Student: What are the two sequences?

Tutor: The target is nitrogen regulatory protein P-II from Synechococcales: MKKIEAIIRPEALRPLQQALVQIGIPGMSASDVRGLGRQGSQVQLHSGGGLRLDFLRKVRVEIVLEERQEAQVLALIEQVNRTGRIGDGKVFTGPLETAHRIRTAEQGLLAI

The starting binder is a nanobody: DVQLVESGGGLVQAGGSLGLSCAASGTNLTALLMGWYRQAPGKQREMVATSVSGSITNYADSAKGRFTISRDNAKNTVYLQMNSLKPEDTAVYYCNYMRFKSRSGVASYWGQGTQVTVSS

A model of the two together, with the target as the first chain:
Amino acid sequence: MKKIEAIIRPEALRPLQQALVQIGIPGMSASDVRGLGRQGSQVQLHSGGGLRLDFLRKVRVEIVLEERQEAQVLALIEQVNRTGRIGDGKVFTGPLETAHRIRTAEQGLLAI
Amino acid sequence: DVQLVESGGGLVQAGGSLGLSCAASGTNLTALLMGWYRQAPGKQREMVATSVSGSITNYADSAKGRFTISRDNAKNTVYLQMNSLKPEDTAVYYCNYMRFKSRSGVASYWGQGTQVTVSS
């Protein structure tokens, strides 16, 4: 069982969600976050000419899935979000030992 | 626009095999996702098999080990080989093709469906 955390451009959320629903991913959560990357923040300088570091609006997506689904979901995230420019985001993956559905006490893959 | 033409459905006895095909035509046939879905009477449409980037595949639990999705890029055709068929596989099978419409949108195209009936 794996957890995927992606920090993506806000405009990529809808196409990602549409693709994940199509392949039967059981669920995802999204939250609005602010990201600071030194190079990305410098690209958004104000007209006054000085250096200004601003947080950029991003969306954090969390997905819990079976290990066999990981490769397809990573490919979808990459294809939906890639522009080739600074700010394309990042994806982190890791093992997840347990999941529990609060309503039913189901565990593991049954809980997701 | 993308147009999808499905073929290969029919009646088959339990334990038998059937091959479905779906030919895609149109402009800009760079697919994000291609797949096979099915809908039995009184049930919701469900995923059977999907392919991303032409080589990264996934299967529903009910299809694993029995069904194989494959693709012929030269013919823009996706296939579903179904082996060890069971009466519960009886459904209308739909081909799906998804592509980027823009950086912030996708378009999903569906075939008309082909009936698969598995008799006991």

Numbering is sequential along each chain, with no antibody scheme. Every structure and outcome here is a model's prediction, untested by experiment.

Student: Where does the nanobody sit?

Tutor: Mostly on two helical stretches of the target. Binder CDR3 and framework Y37 meet the one running from E11 to I23, while CDR2 lies along the one from R68 to V80. CDR1 touches both.

Student: The first trial is T50S/S51D, in CDR2. What happens?

Tutor: The calculation disfavors it. Binder T50 rests against target I23 and hydrogen-bonds to Q72, which binder S51 only grazes. The changes remove a methyl group and add a negative charge, but the variant has no reliable placement, so the cause is unclear.

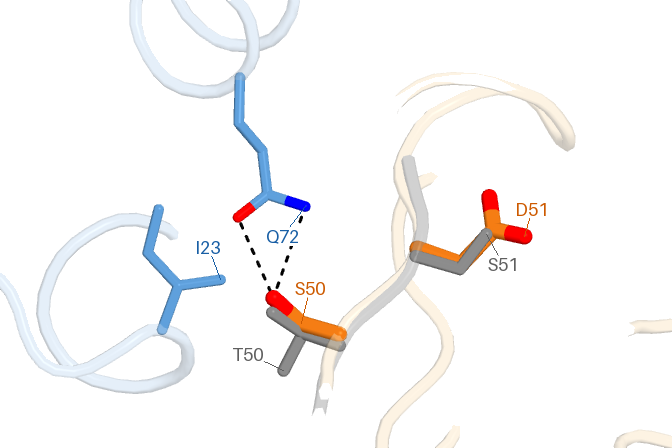
T50S/S51D near target I23 and Q72, with old side chains gray, new ones orange and target residues blue. In every panel, a dashed line is a polar contact in that particular model; the text follows the consensus of the predictions, so the two can differ.

Student: What about S51N in CDR2 with V106Q/S108Y in CDR3?

Tutor: S51N/V106Q/S108Y is predicted to weaken binding greatly. Binder V106 lies against target P15 and Q18, and binder S108 hydrogen-bonds to target Q22. Glutamine may suit the proline's nonpolar ring less well, and tyrosine may crowd Q22, though the model finds no dependable pose.

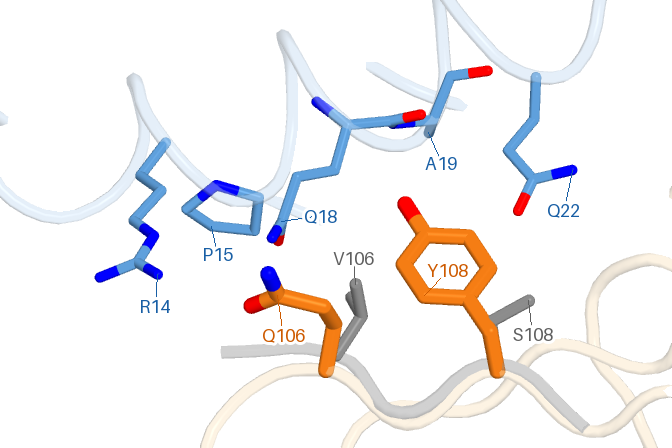
V106Q/S108Y overlaid on the earlier pose, near target P15, Q18 and Q22.

Student: And L33F/Y59F, in CDR1 and CDR2?

Tutor: The modelled interaction gets weaker. Binder L33 contacts target I23, where a rigid ring might fit poorly. Binder Y59 bonds to target R68 through its backbone, which phenylalanine could also do. The new arrangement is too uncertain to check either idea.

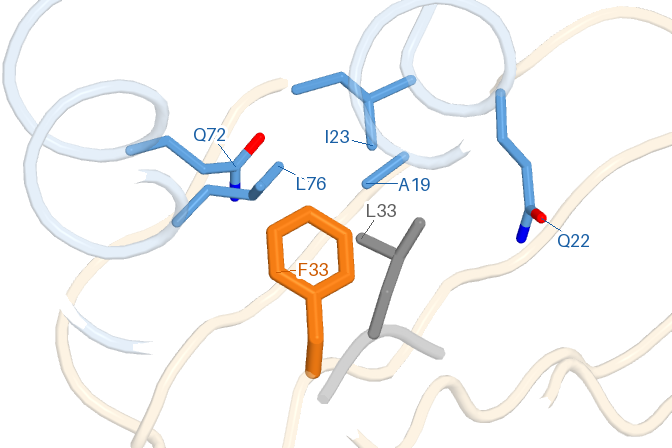
L33F among target A19, Q22, I23 and L76.

Student: How does L32A/I56E/F100H fare, with a change in each CDR?

Tutor: It is strongly disfavored by the calculation. Binder L32 covers target L76 and Q79, I56 covers A71 and Q72, and F100 covers Q79 and V80. Making these side chains smaller or more polar plausibly sacrifices hydrophobic contact, although no trustworthy pose emerges.

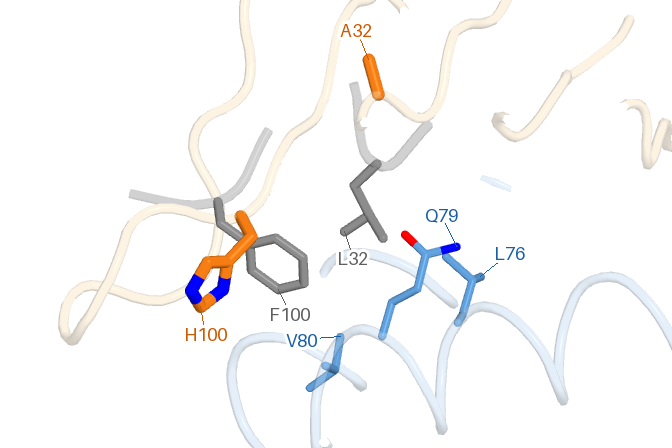
L32A/F100H overlaid on the earlier pose, near target L76, Q79 and V80.

Student: T50I/S51R in CDR2, with R103F in CDR3?

Tutor: T50I/S51R/R103F is predicted to weaken binding. Binder position 50 loses its hydroxyl beside target Q72, 51 becomes long and charged, and 103, which skims target R9, P15, V80 and T83, loses its charge. The docking is uncertain, so contacts cannot explain the result.

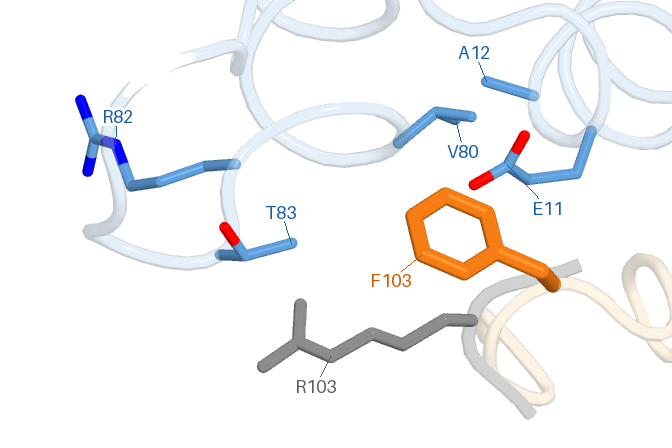
R103F near target E11, V80 and T83.

Student: What does L29S/I56V/G105S do across the three CDRs?

Tutor: The calculation favors it, so it replaces the start as the incumbent, the best design so far. Binder V56 keeps isoleucine's contacts with target A71 and Q72, including the backbone hydrogen bond. Binder position 29 has no steady partner either way, and 105 still brushes target P15. Binder L33 gains contact with target Q22, but these small differences identify no single cause.

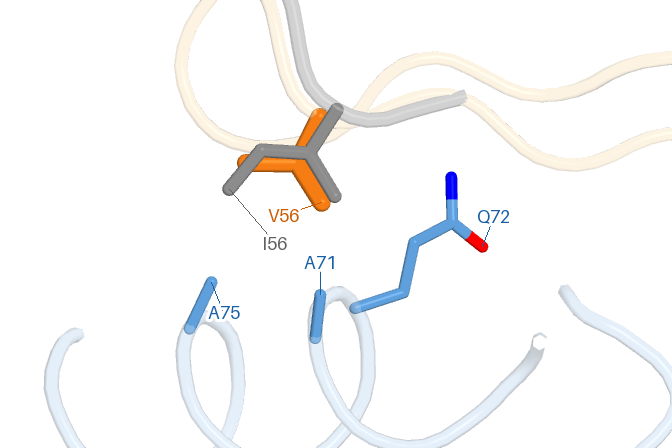
I56V beside target A71, Q72 and A75.

Student: Building on that, S53A/N58D in CDR2 and S105G in CDR3?

Tutor: S53A/N58D/S105G leaves predicted binding about the same, and the incumbent stays. Binder D58 turns a hydrogen bond with target R68 into a salt bridge, A53 settles against target Q79, and G105 remains peripheral. Binder V106 gains a backbone bond to target Q18, while S104 loses target E11. Gains and losses may cancel.

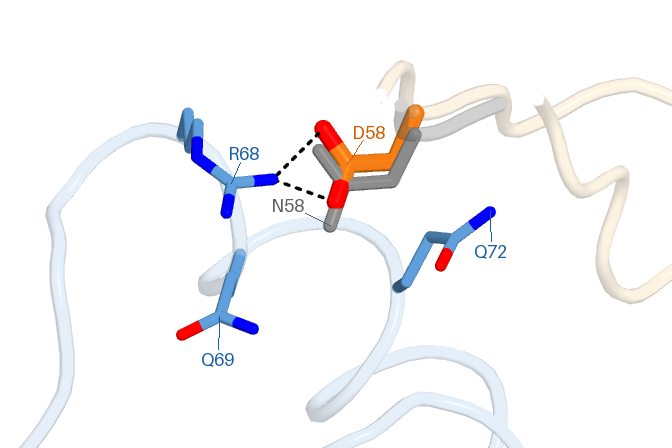
N58D near target R68, Q69 and Q72.

Student: S51H/T57V in CDR2, plus F100W in CDR3?

Tutor: With S51H/T57V/F100W, the modelled interaction gets weaker. Binder positions 51 and 57 still only graze target Q72. The tryptophan keeps target V80 but exchanges Q79 for P15, while binder L33 loses target Q22 and V52 loses A75. The larger ring may shift how the binder sits.

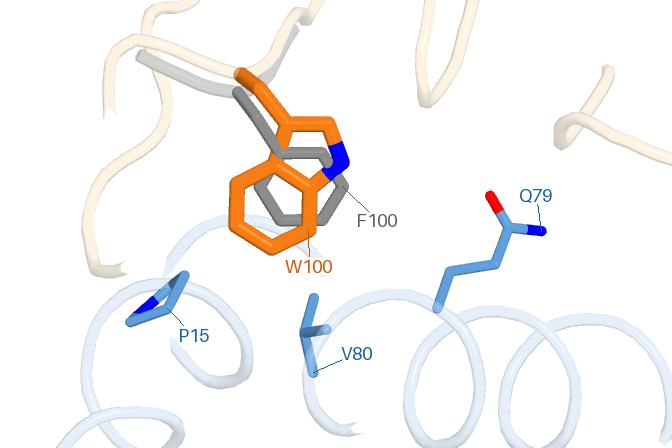
F100W among target P15, Q79 and V80.

Student: And M98I/R103T, both in CDR3?

Tutor: Predicted binding weakens sharply. Binder M98 reaches target A19 and Q22, whereas the shorter, branched isoleucine reaches only Q22, and binder Y37 loses its bond to that glutamine's side chain. Binder T103 removes a positive charge near target R9, but any relief from repulsion seems insufficient.

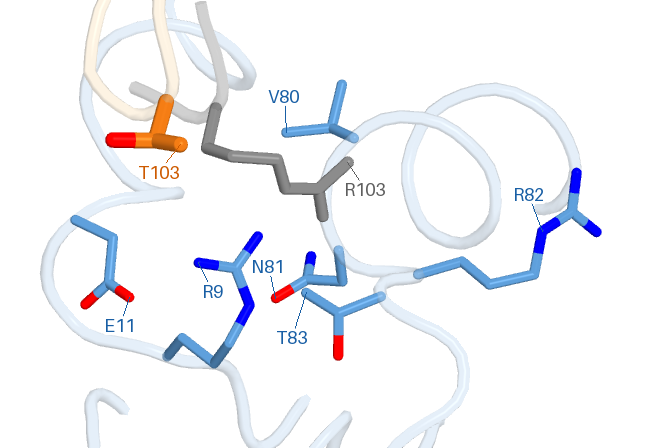
R103T near target R9, E11 and T83.

Student: What comes of T50S/S53Y in CDR2?

Tutor: The pair is disfavored by the calculation. Binder S50 preserves the hydrogen bonds to target Q72 but loses I23, suggesting that threonine's methyl group is useful. Binder Y53 makes fuller contact with target Q79, while N58 no longer leans on Q72.

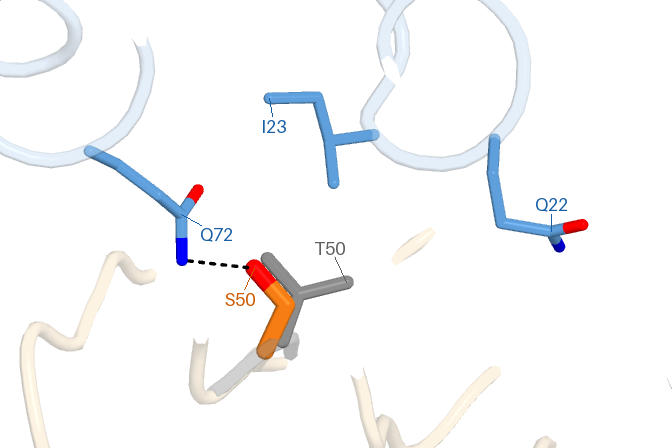
T50S near target Q22, I23 and Q72.

Student: V52I/N58S in CDR2, with N96Q at the base of CDR3?

Tutor: V52I/N58S/N96Q is predicted to weaken binding. Binder I52 keeps valine's partners, target Q72, A75 and L76. The shorter S58 loses the bond to target R68, and Q96 draws away from target Q22. Binder Y37 also loses its bond to the Q22 backbone, and L33 loses Q22 and I23. New contacts by binder V56 and V106 apparently fail to compensate.

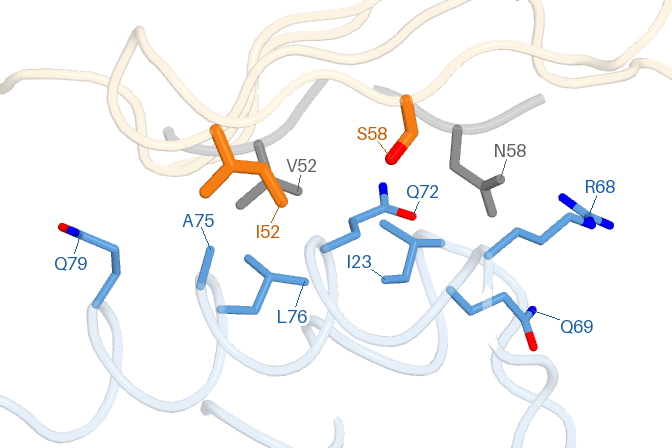
V52I/N58S near target R68, Q72, A75 and L76.

Student: How about T50I/S108Q, in CDR2 and CDR3?

Tutor: The modelled interaction gets much weaker. Binder Q108 hydrogen-bonds to target Q22, which the incumbent's serine hardly reaches. However, binder I50, while still touching target I23, cannot form a side-chain bond to Q72, and binder V56 loses its backbone bond there too. Those losses may outweigh the gain.

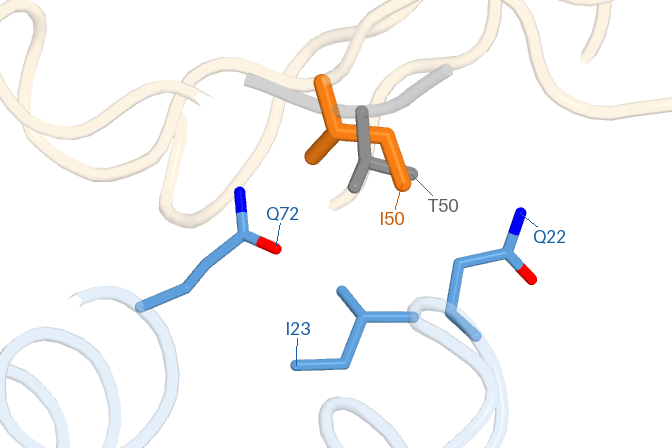
T50I near target Q22, I23 and Q72.

Student: S104D/S105G/V106F, along CDR3?

Tutor: The calculation strongly disfavors it. Binder S104 contacts target E11, but aspartate has no steady partner, perhaps because the negative charges repel. G105 still brushes target P15, and F106 adds A19 to valine's contacts. That bulk may displace its neighbors, since binder Y37 loses its side-chain bond to target Q22, L33 loses Q22 and T50 loses I23.

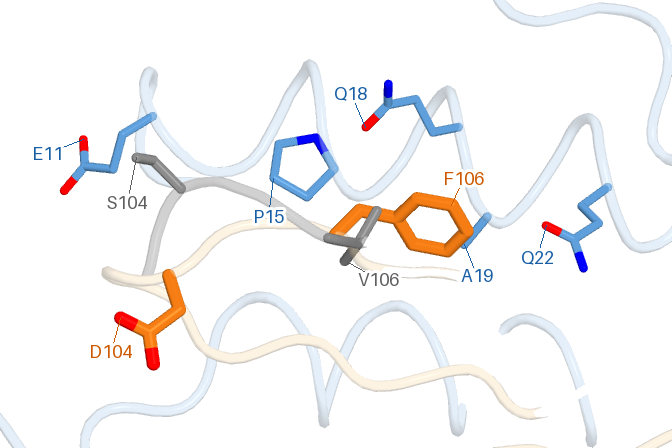
S104D/V106F near target E11, P15, Q18 and A19.

Student: And T50W/S53N in CDR2?

Tutor: Binding is predicted to weaken greatly. Tryptophan is probably too large for the spot binder T50 occupies by target I23 and Q72, and it lacks the hydroxyl. Without a credible pose, the role of binder N53, where serine skims target A75 and Q79, is unknown.

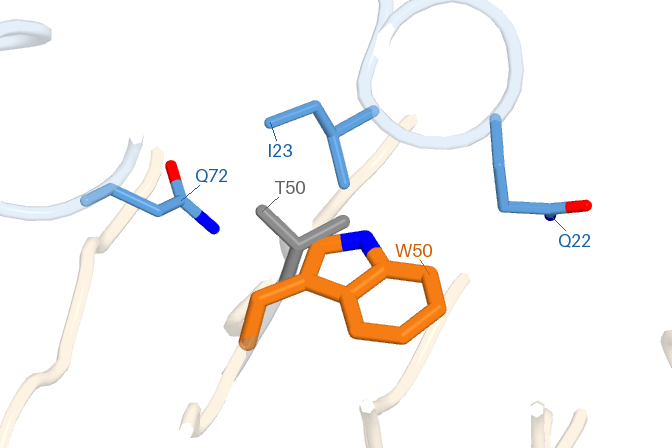
T50W near target Q22, I23 and Q72.

Student: L33M in CDR1, with S51T/T57S in CDR2?

Tutor: L33M/S51T/T57S leaves the modelled interaction essentially unchanged, so it is not carried forward. Binder M33 keeps target I23 and trades Q22 for L76, as might suit a flexible hydrophobic chain. The serine and threonine swaps remain at the fringe of target Q72.

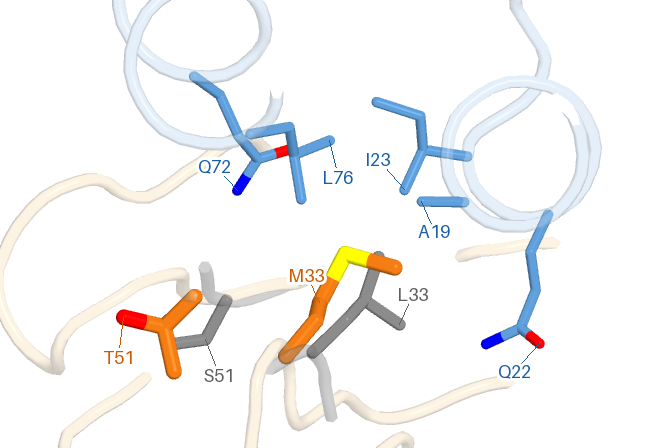
L33M/S51T near target I23, Q72 and L76.

Student: What of S105L/S108R in CDR3?

Tutor: It is heavily disfavored by the calculation. The two binder serines lightly touch target P15 and Q22, respectively. Larger side chains could crowd that helix or reshape the loop, but the model cannot place this variant with confidence.

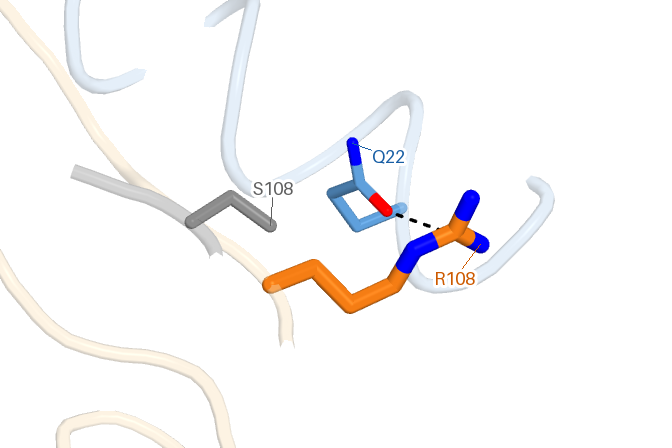
S108R beside target Q22.

Student: And N96T/F100Y, also in CDR3?

Tutor: The modelled interaction becomes far weaker. Binder T96 hydrogen-bonds to target Q22, where asparagine simply rests. Y100 bonds to the target V80 backbone and touches P15, giving up phenylalanine's contact with Q79. Meanwhile, binder Y37 and L33 lose their hold on the Q22 side chain, so the new bonds may come at the expense of better interactions.

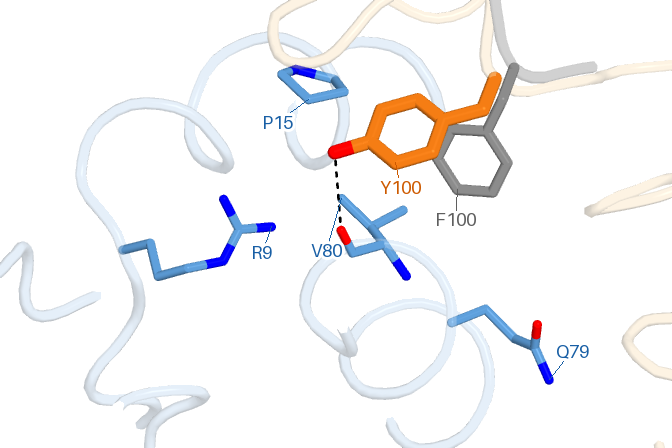
F100Y near target P15, Q79 and V80.

Student: V56L/F100L, in CDR2 and CDR3?

Tutor: It is predicted to strengthen binding greatly and becomes the incumbent. Binder L56 keeps target A71 and Q72, backbone bond included, while L100 keeps V80 and releases Q79. Binder L33 moves from target I23 to A19 and L76, and R103 gains a backbone bond to target R9, although V52 loses A75 and N58 loses Q72. The leucines may let the surfaces settle together better, but neither can be credited alone.

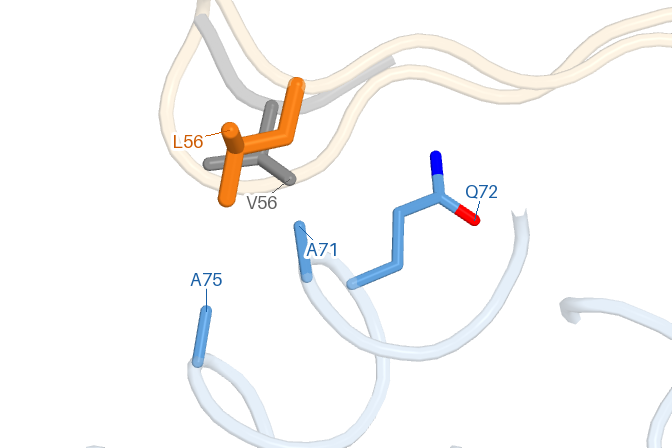
V56L beside target A71, Q72 and A75.

Student: Which design is best overall?

Tutor: That one, which carries L29S/I56L/F100L/G105S relative to the start. The calculation strongly favors it over the starting nanobody and is confident in its interface.

Its sequence is: DVQLVESGGGLVQAGGSLGLSCAASGTNSTALLMGWYRQAPGKQREMVATSVSGSLTNYADSAKGRFTISRDNAKNTVYLQMNSLKPEDTAVYYCNYMRLKSRSSVASYWGQGTQVTVSS

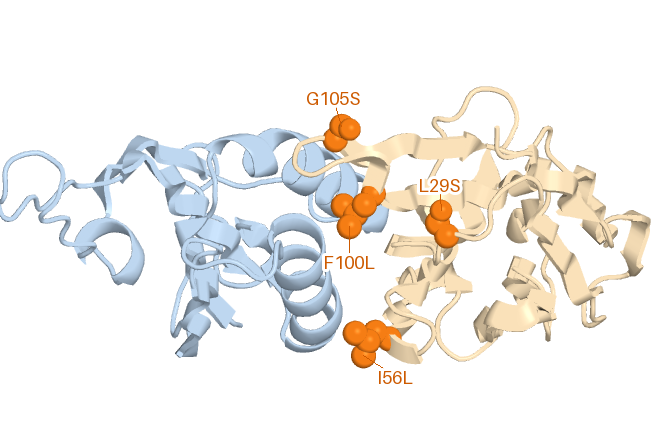
The final complex, with the target pale blue, the binder pale orange and side chains that differ from the start as orange spheres.

Student: So what does this target want from a binder?

Tutor: The predictions favor hydrophobic contact anchored by hydrogen bonds, though every trial combines changes, so preferences at single positions are inferences. Target Q22 is held by binder Y37 and N96, with M98 alongside. Target Q72 bonds to the backbone at binder 56 and to T50, whose hydroxyl and methyl suit Q72 and neighboring I23 together. Target R68 accepts asparagine or aspartate at binder 58 and forms a salt bridge with framework D61.

Moderate aliphatic side chains suit the rest: binder L32, L33, V52, L56 and L100 over target A19, A71, L76 and V80, and V106 over P15. In the best design, binder R103 also pairs with target E11, despite the nearby R9 and R85.

The predictions argue against replacing binder T50, placing rings at 33, 100 or 106, enlarging S108, or putting an acid at 56 or 104. Above all, they disfavor adding a contact at the cost of the existing hydrogen bonds to target Q22 and Q72.